The target was a BlaI/MecI/CopY family transcriptional regulator from Clostridium.

Target sequence: MMDLKKLPQTELEVMNLIWSNEETLSTNQVAEIITLQKGWKAGTTATLLKRLIKKDFLSAEKRGKQFYYFPKVEEKEYKSLETKEFLKNIHGNSLTSLVSMLHDTKDILSDEDLEKLDRMIKNR

Starting minibinder sequence: MDINDRADALDRADDDGDTTTITTLLDAFATDFLSDDQARELRREAADDDTNGALMLAYFFANQLQ

Modelled complex:
């Protein structure tokens, strides 16, 4: 049974990159994209990838003189876990509390987003 | 020996599971090719029981510097 842990923001950003790409990425490709987006040093990216492997979020496969990275935790699985923990710990397992807070916090959802959310809940 | 030859030697040592040779080659690689900051990062990873982190960095830097 795998016990998923919440990731620090920097590690989550690396996972978001990997989850969003259809193709498997090498160390160089991850570092190049992260440098363009965040300005991080290449060594920082390699260190974050190693941490994610130790946490069982990624596996690495050596293909010649390069490493390629595969998610061991799927995006939906991780986000579902975080959402459940947030609902439990902050909102006491109250969906109404969560939705009310999303509605009441002006900068989170647009009026369009709120209408979409309402339709999704009603169509369930 | 150029940077590609060094990366090839690392690859062969890793395929053979020769950790002593890997460690020796990583230190020479850092000395011969890397800036002080890069060498420090590589040597920090090379001190770990698992040399895969150091190999990742060495191959990454070899690709960048060739």
């Amino acid at each position: 049974m795998m016990d998923l842990k919440k990731l620090p923001q920097t590690e989550l950003e690396v996972m978001n990159l990997i989850w969003s790409n259809e193709e498997t990425l090498s160390t160089n490709q991850v570092a190049e994209i992260i440098t363009l987006q965040k300005g991080w040093k290449a060594g920082t990216t390699a260190t974050l990838l190693k941490r994610l492997i130790k946490k069982d979020f990624l596996s690495a496969e050596k293909r010649g003189k390069q490493f390629y990275y595969f998610p061991k935790v799927e995006e939906k699985e991780y986000k579902s876990l975080e959402t459940k923990e947030f609902l439990k710990n902050i909102h006491g397992n109250s969906l109404t509390s969560l939705v009310s807070m999303l509605h009441d916090t002006k900068d989170i959802l647009s009026d369009e987003d709120l209408e979409k959310l309402d339709r999704m809940i009603k169509n369930r | 020996m150029d940077i590609n030859d060094r990366a090839d030697a690392l690859d062969r040592a890793d395929d053979d599971g020769d950790t002593t040779t890997i460690t020796t080659l990583l230190d020479a690689f850092a000395t011969d090719f890397l800036s002080d900051d890069q060498a420090r990062e590589l040597r920090r990873e090379a001190a770990d029981d698992d040399t895969n982190g150091a190999l990742m960095l060495a191959y990454f830097f070899a690709n960048q510097l060739q």

All structures and effects on binding were computed, and none was tested by experiment.

The first mutant, carrying D14P and N52D, lost predicted affinity. In the starting binder, D14 on helix 1 formed a salt bridge with target K62, while N52 on helix 4 grazed target F67. The mutant could not be placed reliably on the target. Proline removed a charge and may have disturbed the helix, although either mutation could have been responsible.

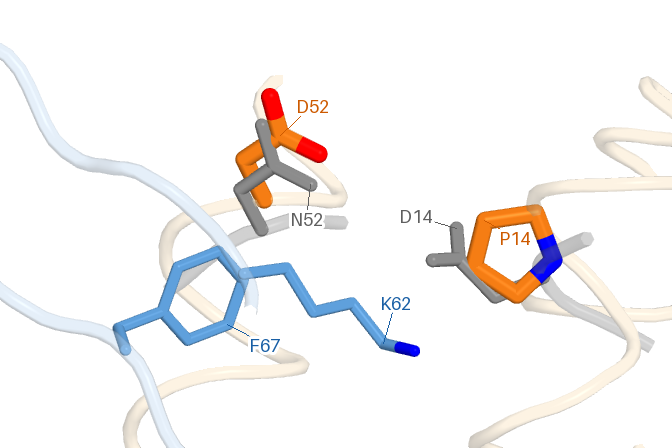
D14P and N52D near target K62 and F67, with old side chains in gray, new ones in orange and target residues in blue. Here and below, any dashes link polar atoms that lie close in one sampled model; only those that persist from model to model count as bonds in the text.

When M56W and F60Q were made instead, predicted recognition of the target deteriorated. On helix 4, M56 had packed against target F67 and Y69, and binder F60 against target T27, N28, A31 and A42. No dependable binding mode emerged. Tryptophan may have been too bulky, or glutamine too polar to replace a ring. The starting design remained the running best.

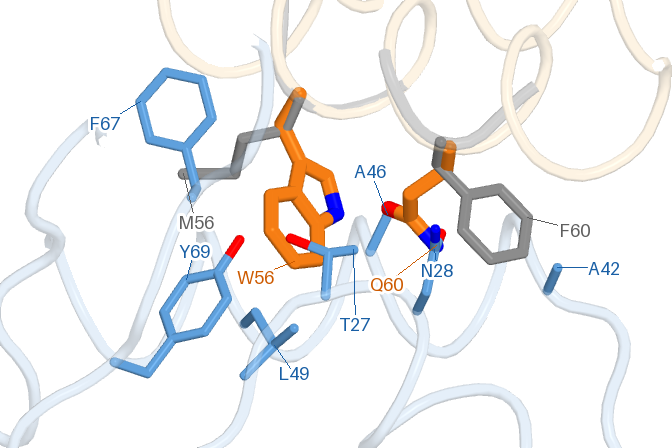
M56W and F60Q overlaid on the earlier pose, with target residues including N28, A42, F67 and Y69.

Following D37E and E41R, both on helix 3, the complex showed essentially unchanged predicted binding. Position 37 lost a marginal contact with target K41, while position 41 traded packing on target G43 for a hydrogen bond to target T47. The pair was tolerated despite the charge reversal, but was not kept.

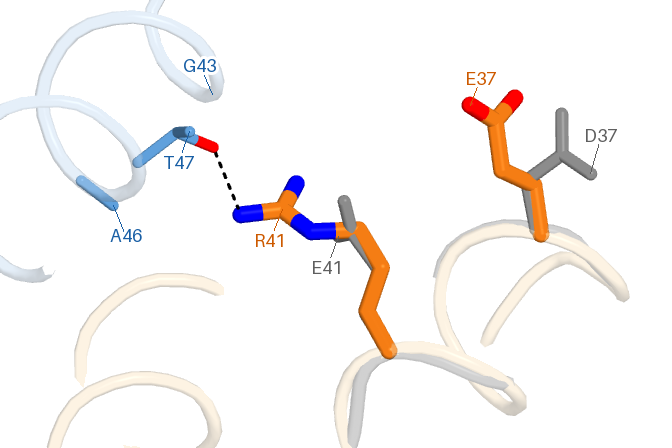
E41R and D37E with target G43, A46 and T47, the old binder overlaid on the new pose.

The next mutant combined F60Y and N63R. Relative to the running best, its predicted affinity was raised. Y60 kept the ring's contacts with target N28, A31 and A42, while R63 reached target Q66 as well as N28. Hydrogen bonds also appeared from binder Q64 to target E32 and from the binder's D11 backbone to target K62. Both mutations were carried forward, their contributions unresolved.

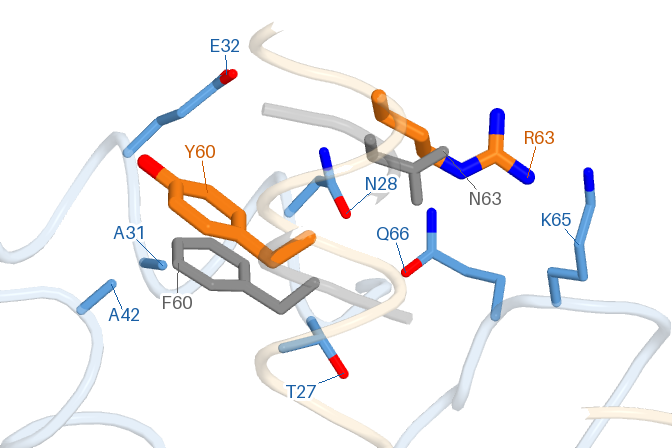
F60Y and N63R with target residues including N28, A31, E32, A42 and Q66.

Given N52I and the reversion R63N, the mutant was expected to surpass the running best. Where asparagine had only brushed target F67, I52 packed against target K50 and F67, and binder M56 gained contact with target L49. The reversion gave up target Q66, so added hydrophobic packing seemed the likelier explanation. This mutant became the running best.

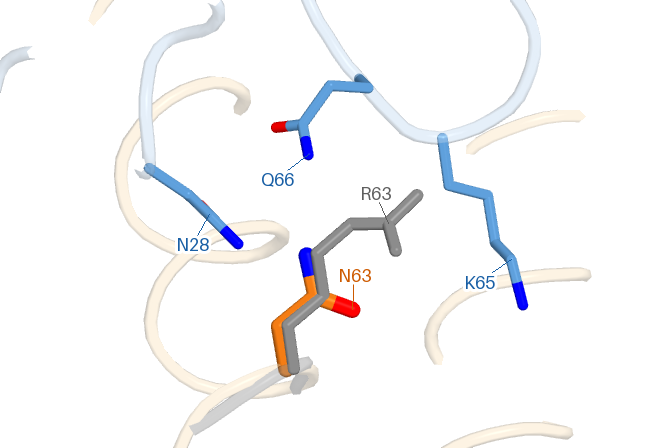
R63N beside target N28, K65 and Q66.

Introduced into this binder, E41V and D48W were a large setback for predicted binding. Loop residue D48 had formed salt bridges with target K50 and K54, whereas tryptophan hardly reached the former. Valine lost the glutamate's packing on target K41 and its hydrogen bond to the target's G43 backbone. Hydrophobic side chains apparently could not replace these polar interactions.

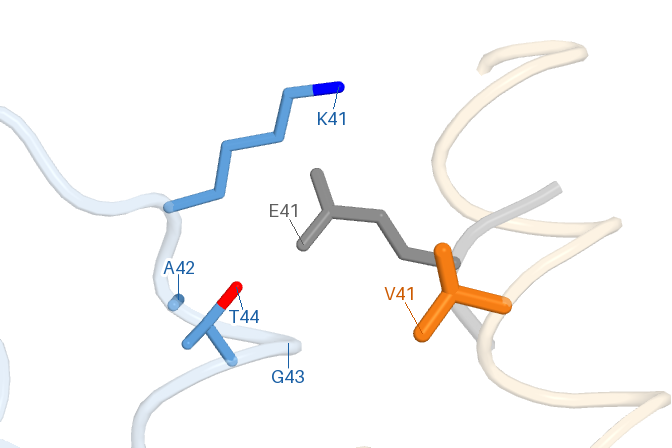
E41V with target K41, A42, G43 and T44.

The mutant with A7S and L57T suffered a large loss of predicted affinity. A7 on helix 1 had rested against target K65, and L57 on helix 4 against target A42 and G43. No convincing complex was obtained. Threonine, shorter and less favorable in helices than leucine, may have undermined the packing, though serine could also have contributed.

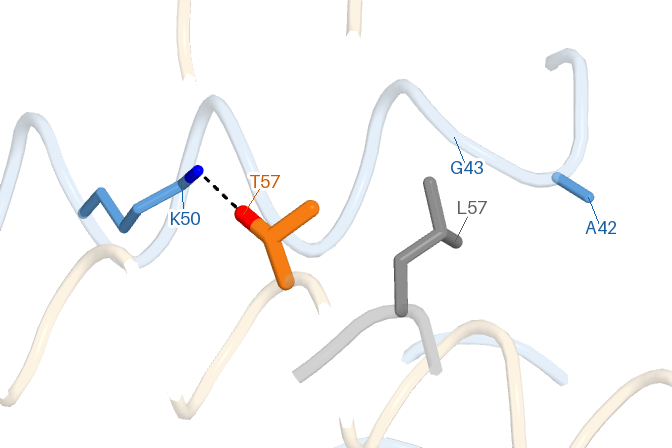
L57T with target A42, G43 and K50.

When E41D and Y60W were made, modeled recognition deteriorated. W60 touched the same target residues as tyrosine had. The shorter D41 formed a salt bridge with target K41 but lost the hydrogen bond to target G43, and binder N4 lost its hydrogen bond to target K65. Those losses may have outweighed the new charge pair.

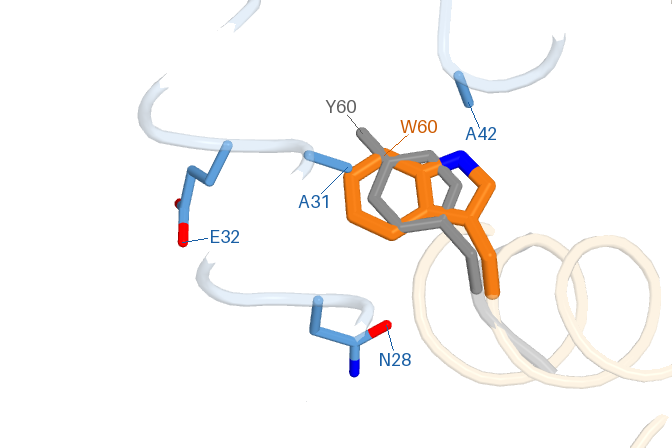
Y60W against target N28, A31, E32 and A42.

Following D14F, D48N and Y59F, the complex showed severely impaired predicted binding. F14 packed against target K62 and F67 in place of a salt bridge, and neutral N48 lost the bridges to target K50 and K54. F59 retained its packing on target K65 and F67 and added K62. Removing acids that faced lysines was the probable cost.

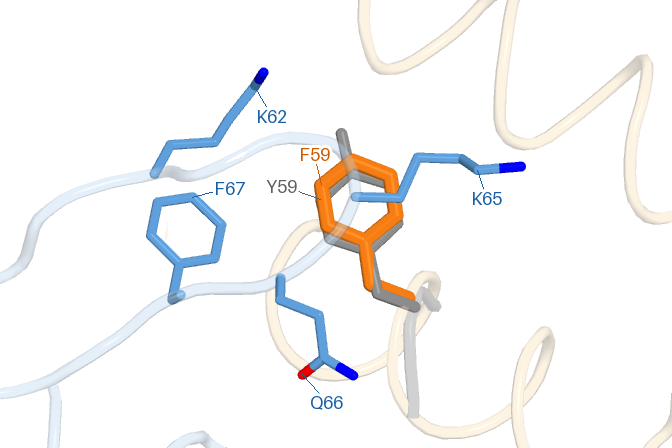
Y59F among target K62, K65, Q66 and F67.

Another mutant combined I52L, Y59F and A62Y on helix 4. Relative to the running best, its computed affinity was raised. L52 kept contact with target F67 while shifting from target K50 to I53, and F59 preserved the tyrosine's packing. Y62 lay against target K65, where alanine had made no lasting contact. Binder N63 also gained a hydrogen bond to that lysine's backbone, and binder D50 packed against target K54. The broader contact plausibly helped, and all three mutations entered the running best.

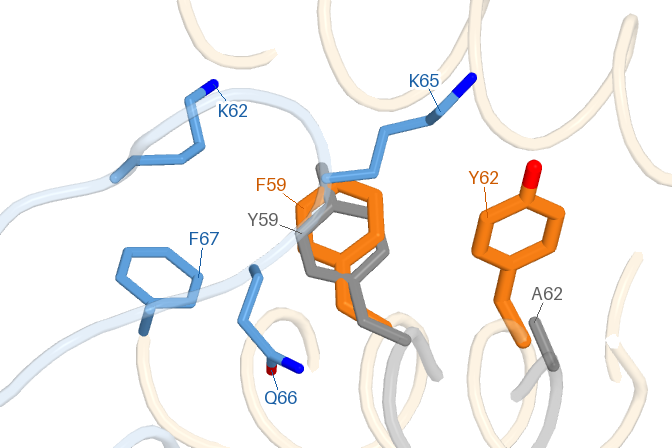
Y59F and A62Y with target K62, K65, Q66 and F67.

Given L57Y and N63L, the mutant was expected to fall far short of the running best. Position 57 moved from target A42 and G43 to A46 and T47. L63 packed against target N28 and Q66, but its side chain could not hydrogen-bond to the target's K65 backbone. Binder D11 and E41 also lost hydrogen bonds, suggesting an unfavorable shift in the fit.

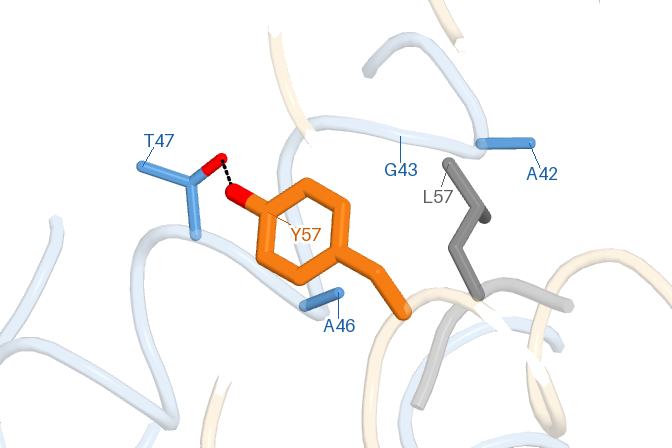
L57Y with target A42, G43, A46 and T47.

Introduced together, D11G, E41N and F59I were a severe setback for predicted binding. D11 had engaged target K62 and K65, binder E41 had met target K41 and G43, and binder F59 had covered target K65 and F67. The mutant's placement was uncertain, leaving lost charge, a helix loosened by glycine and the missing ring as possible causes.

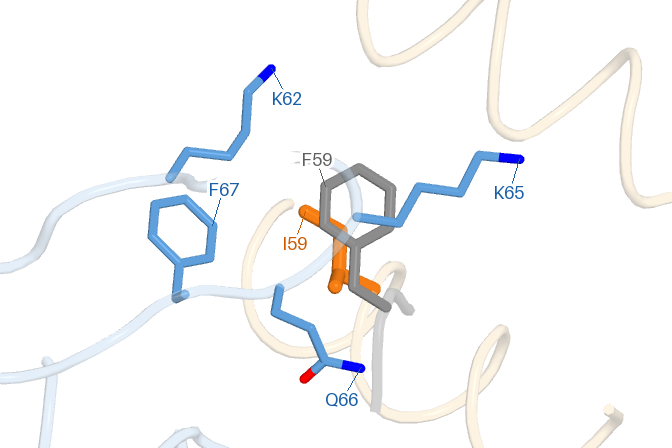
F59I with target K62, K65, Q66 and F67.

The mutant carrying E41H and L52E lost predicted affinity. E52 only skimmed target I53, A60 and F67, a nonpolar patch probably ill suited to a carboxylate. H41 hydrogen-bonded to target T47 instead of the G43 backbone, while binder E45 lost its own bond to that threonine.

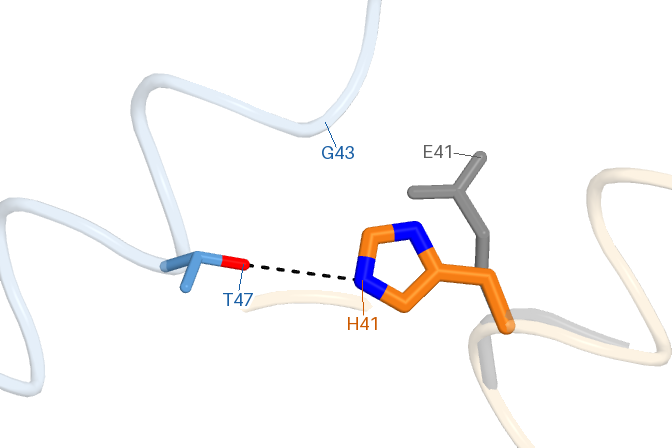
E41H with target G43 and T47, the old binder overlaid on the new pose.

When E45I and Y62R were made, predicted recognition deteriorated. On helix 3, I45 packed against target G43 but surrendered a hydrogen bond to target T47 and a salt bridge to target K50. R62 put a positive charge beside target K65. Both mutations plausibly worsened the electrostatic match.

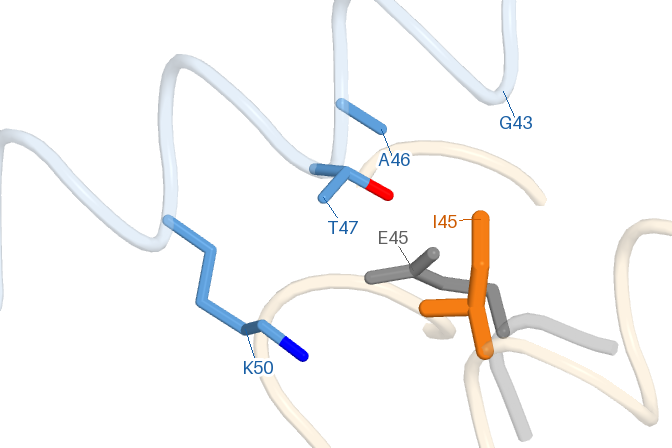
E45I with target G43, A46, T47 and K50.

Following D11L and N63R, modeled binding was about the same. L11 replaced polar bonds to target K62 with packing on target K62 and G64. R63 exchanged the hydrogen bond to the target's K65 backbone for one to target Q66. Gains may have offset losses, and the running best was retained.

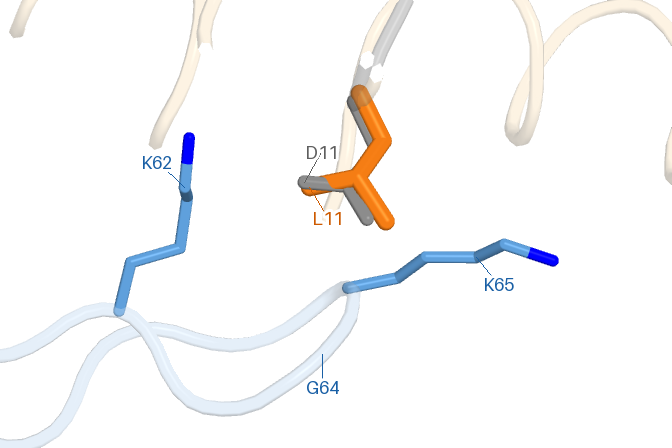
D11L beside target K62, G64 and K65.

A further mutant combined E41D, D50T and Y62K. Relative to the running best, its predicted affinity was sharply lowered. The original residues had contacted target K41 and G43, K54, and K65, respectively. With no trustworthy pose, the cause remained unclear, although removing a loop acid and adding a lysine may both have disfavored this basic surface.

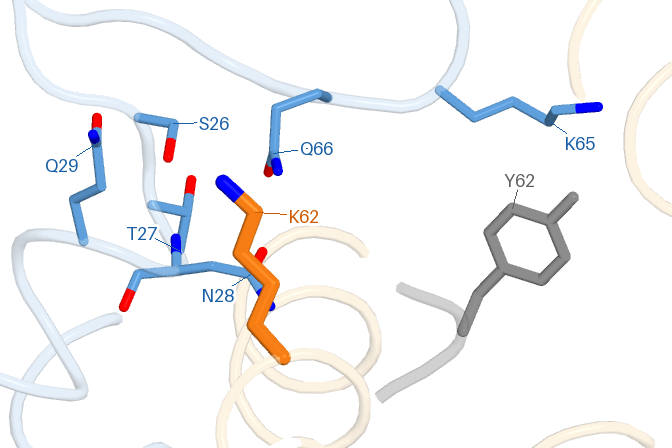
Y62K overlaid on the earlier pose, with target residues including N28, K65 and Q66.

The best design overall came from the I52L, Y59F and A62Y mutant. It differed from the start by N52L, Y59F, F60Y and A62Y, and was predicted to bind far better.

Final sequence: MDINDRADALDRADDDGDTTTITTLLDAFATDFLSDDQARELRREAADDDTLGALMLAFYFYNQLQ

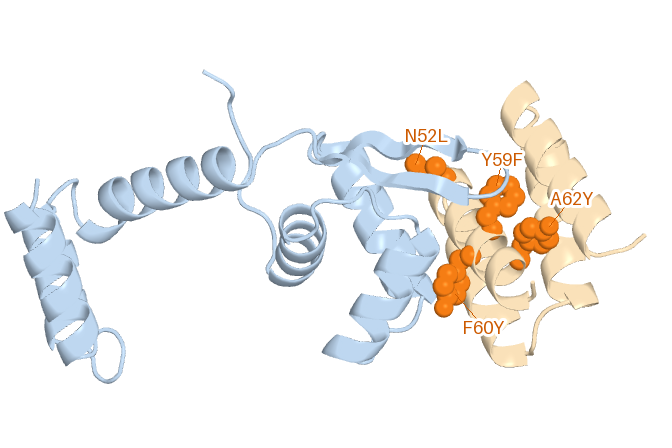
The final complex, with the target in pale blue, the binder in pale orange and side chains that differ from the start as orange spheres.

The predictions favored a hydrophobic face on binder helix 4, flanked by acids. Aliphatic L52, L55 and M56 gathered around target F67, and leucine at position 57 fitted against target A42 and G43. Aromatic rings at positions 59 and 62 packed along target K65, while tyrosine at 60 covered target N28, A31 and A42. Position 63 accommodated polar asparagine or arginine.

Among the binder's acids, D8 paired with target K65; D11, D14 and D15 with target K62; and E45 and D48 with target K50. Binder E41 reached the target's G43 backbone. Although mutations were always assessed in combination, the predictions argued against removing the acids at 14, 45 or 48, placing an acid at 52 or a base at 62, replacing L57, or giving up the rings at 59 and 60.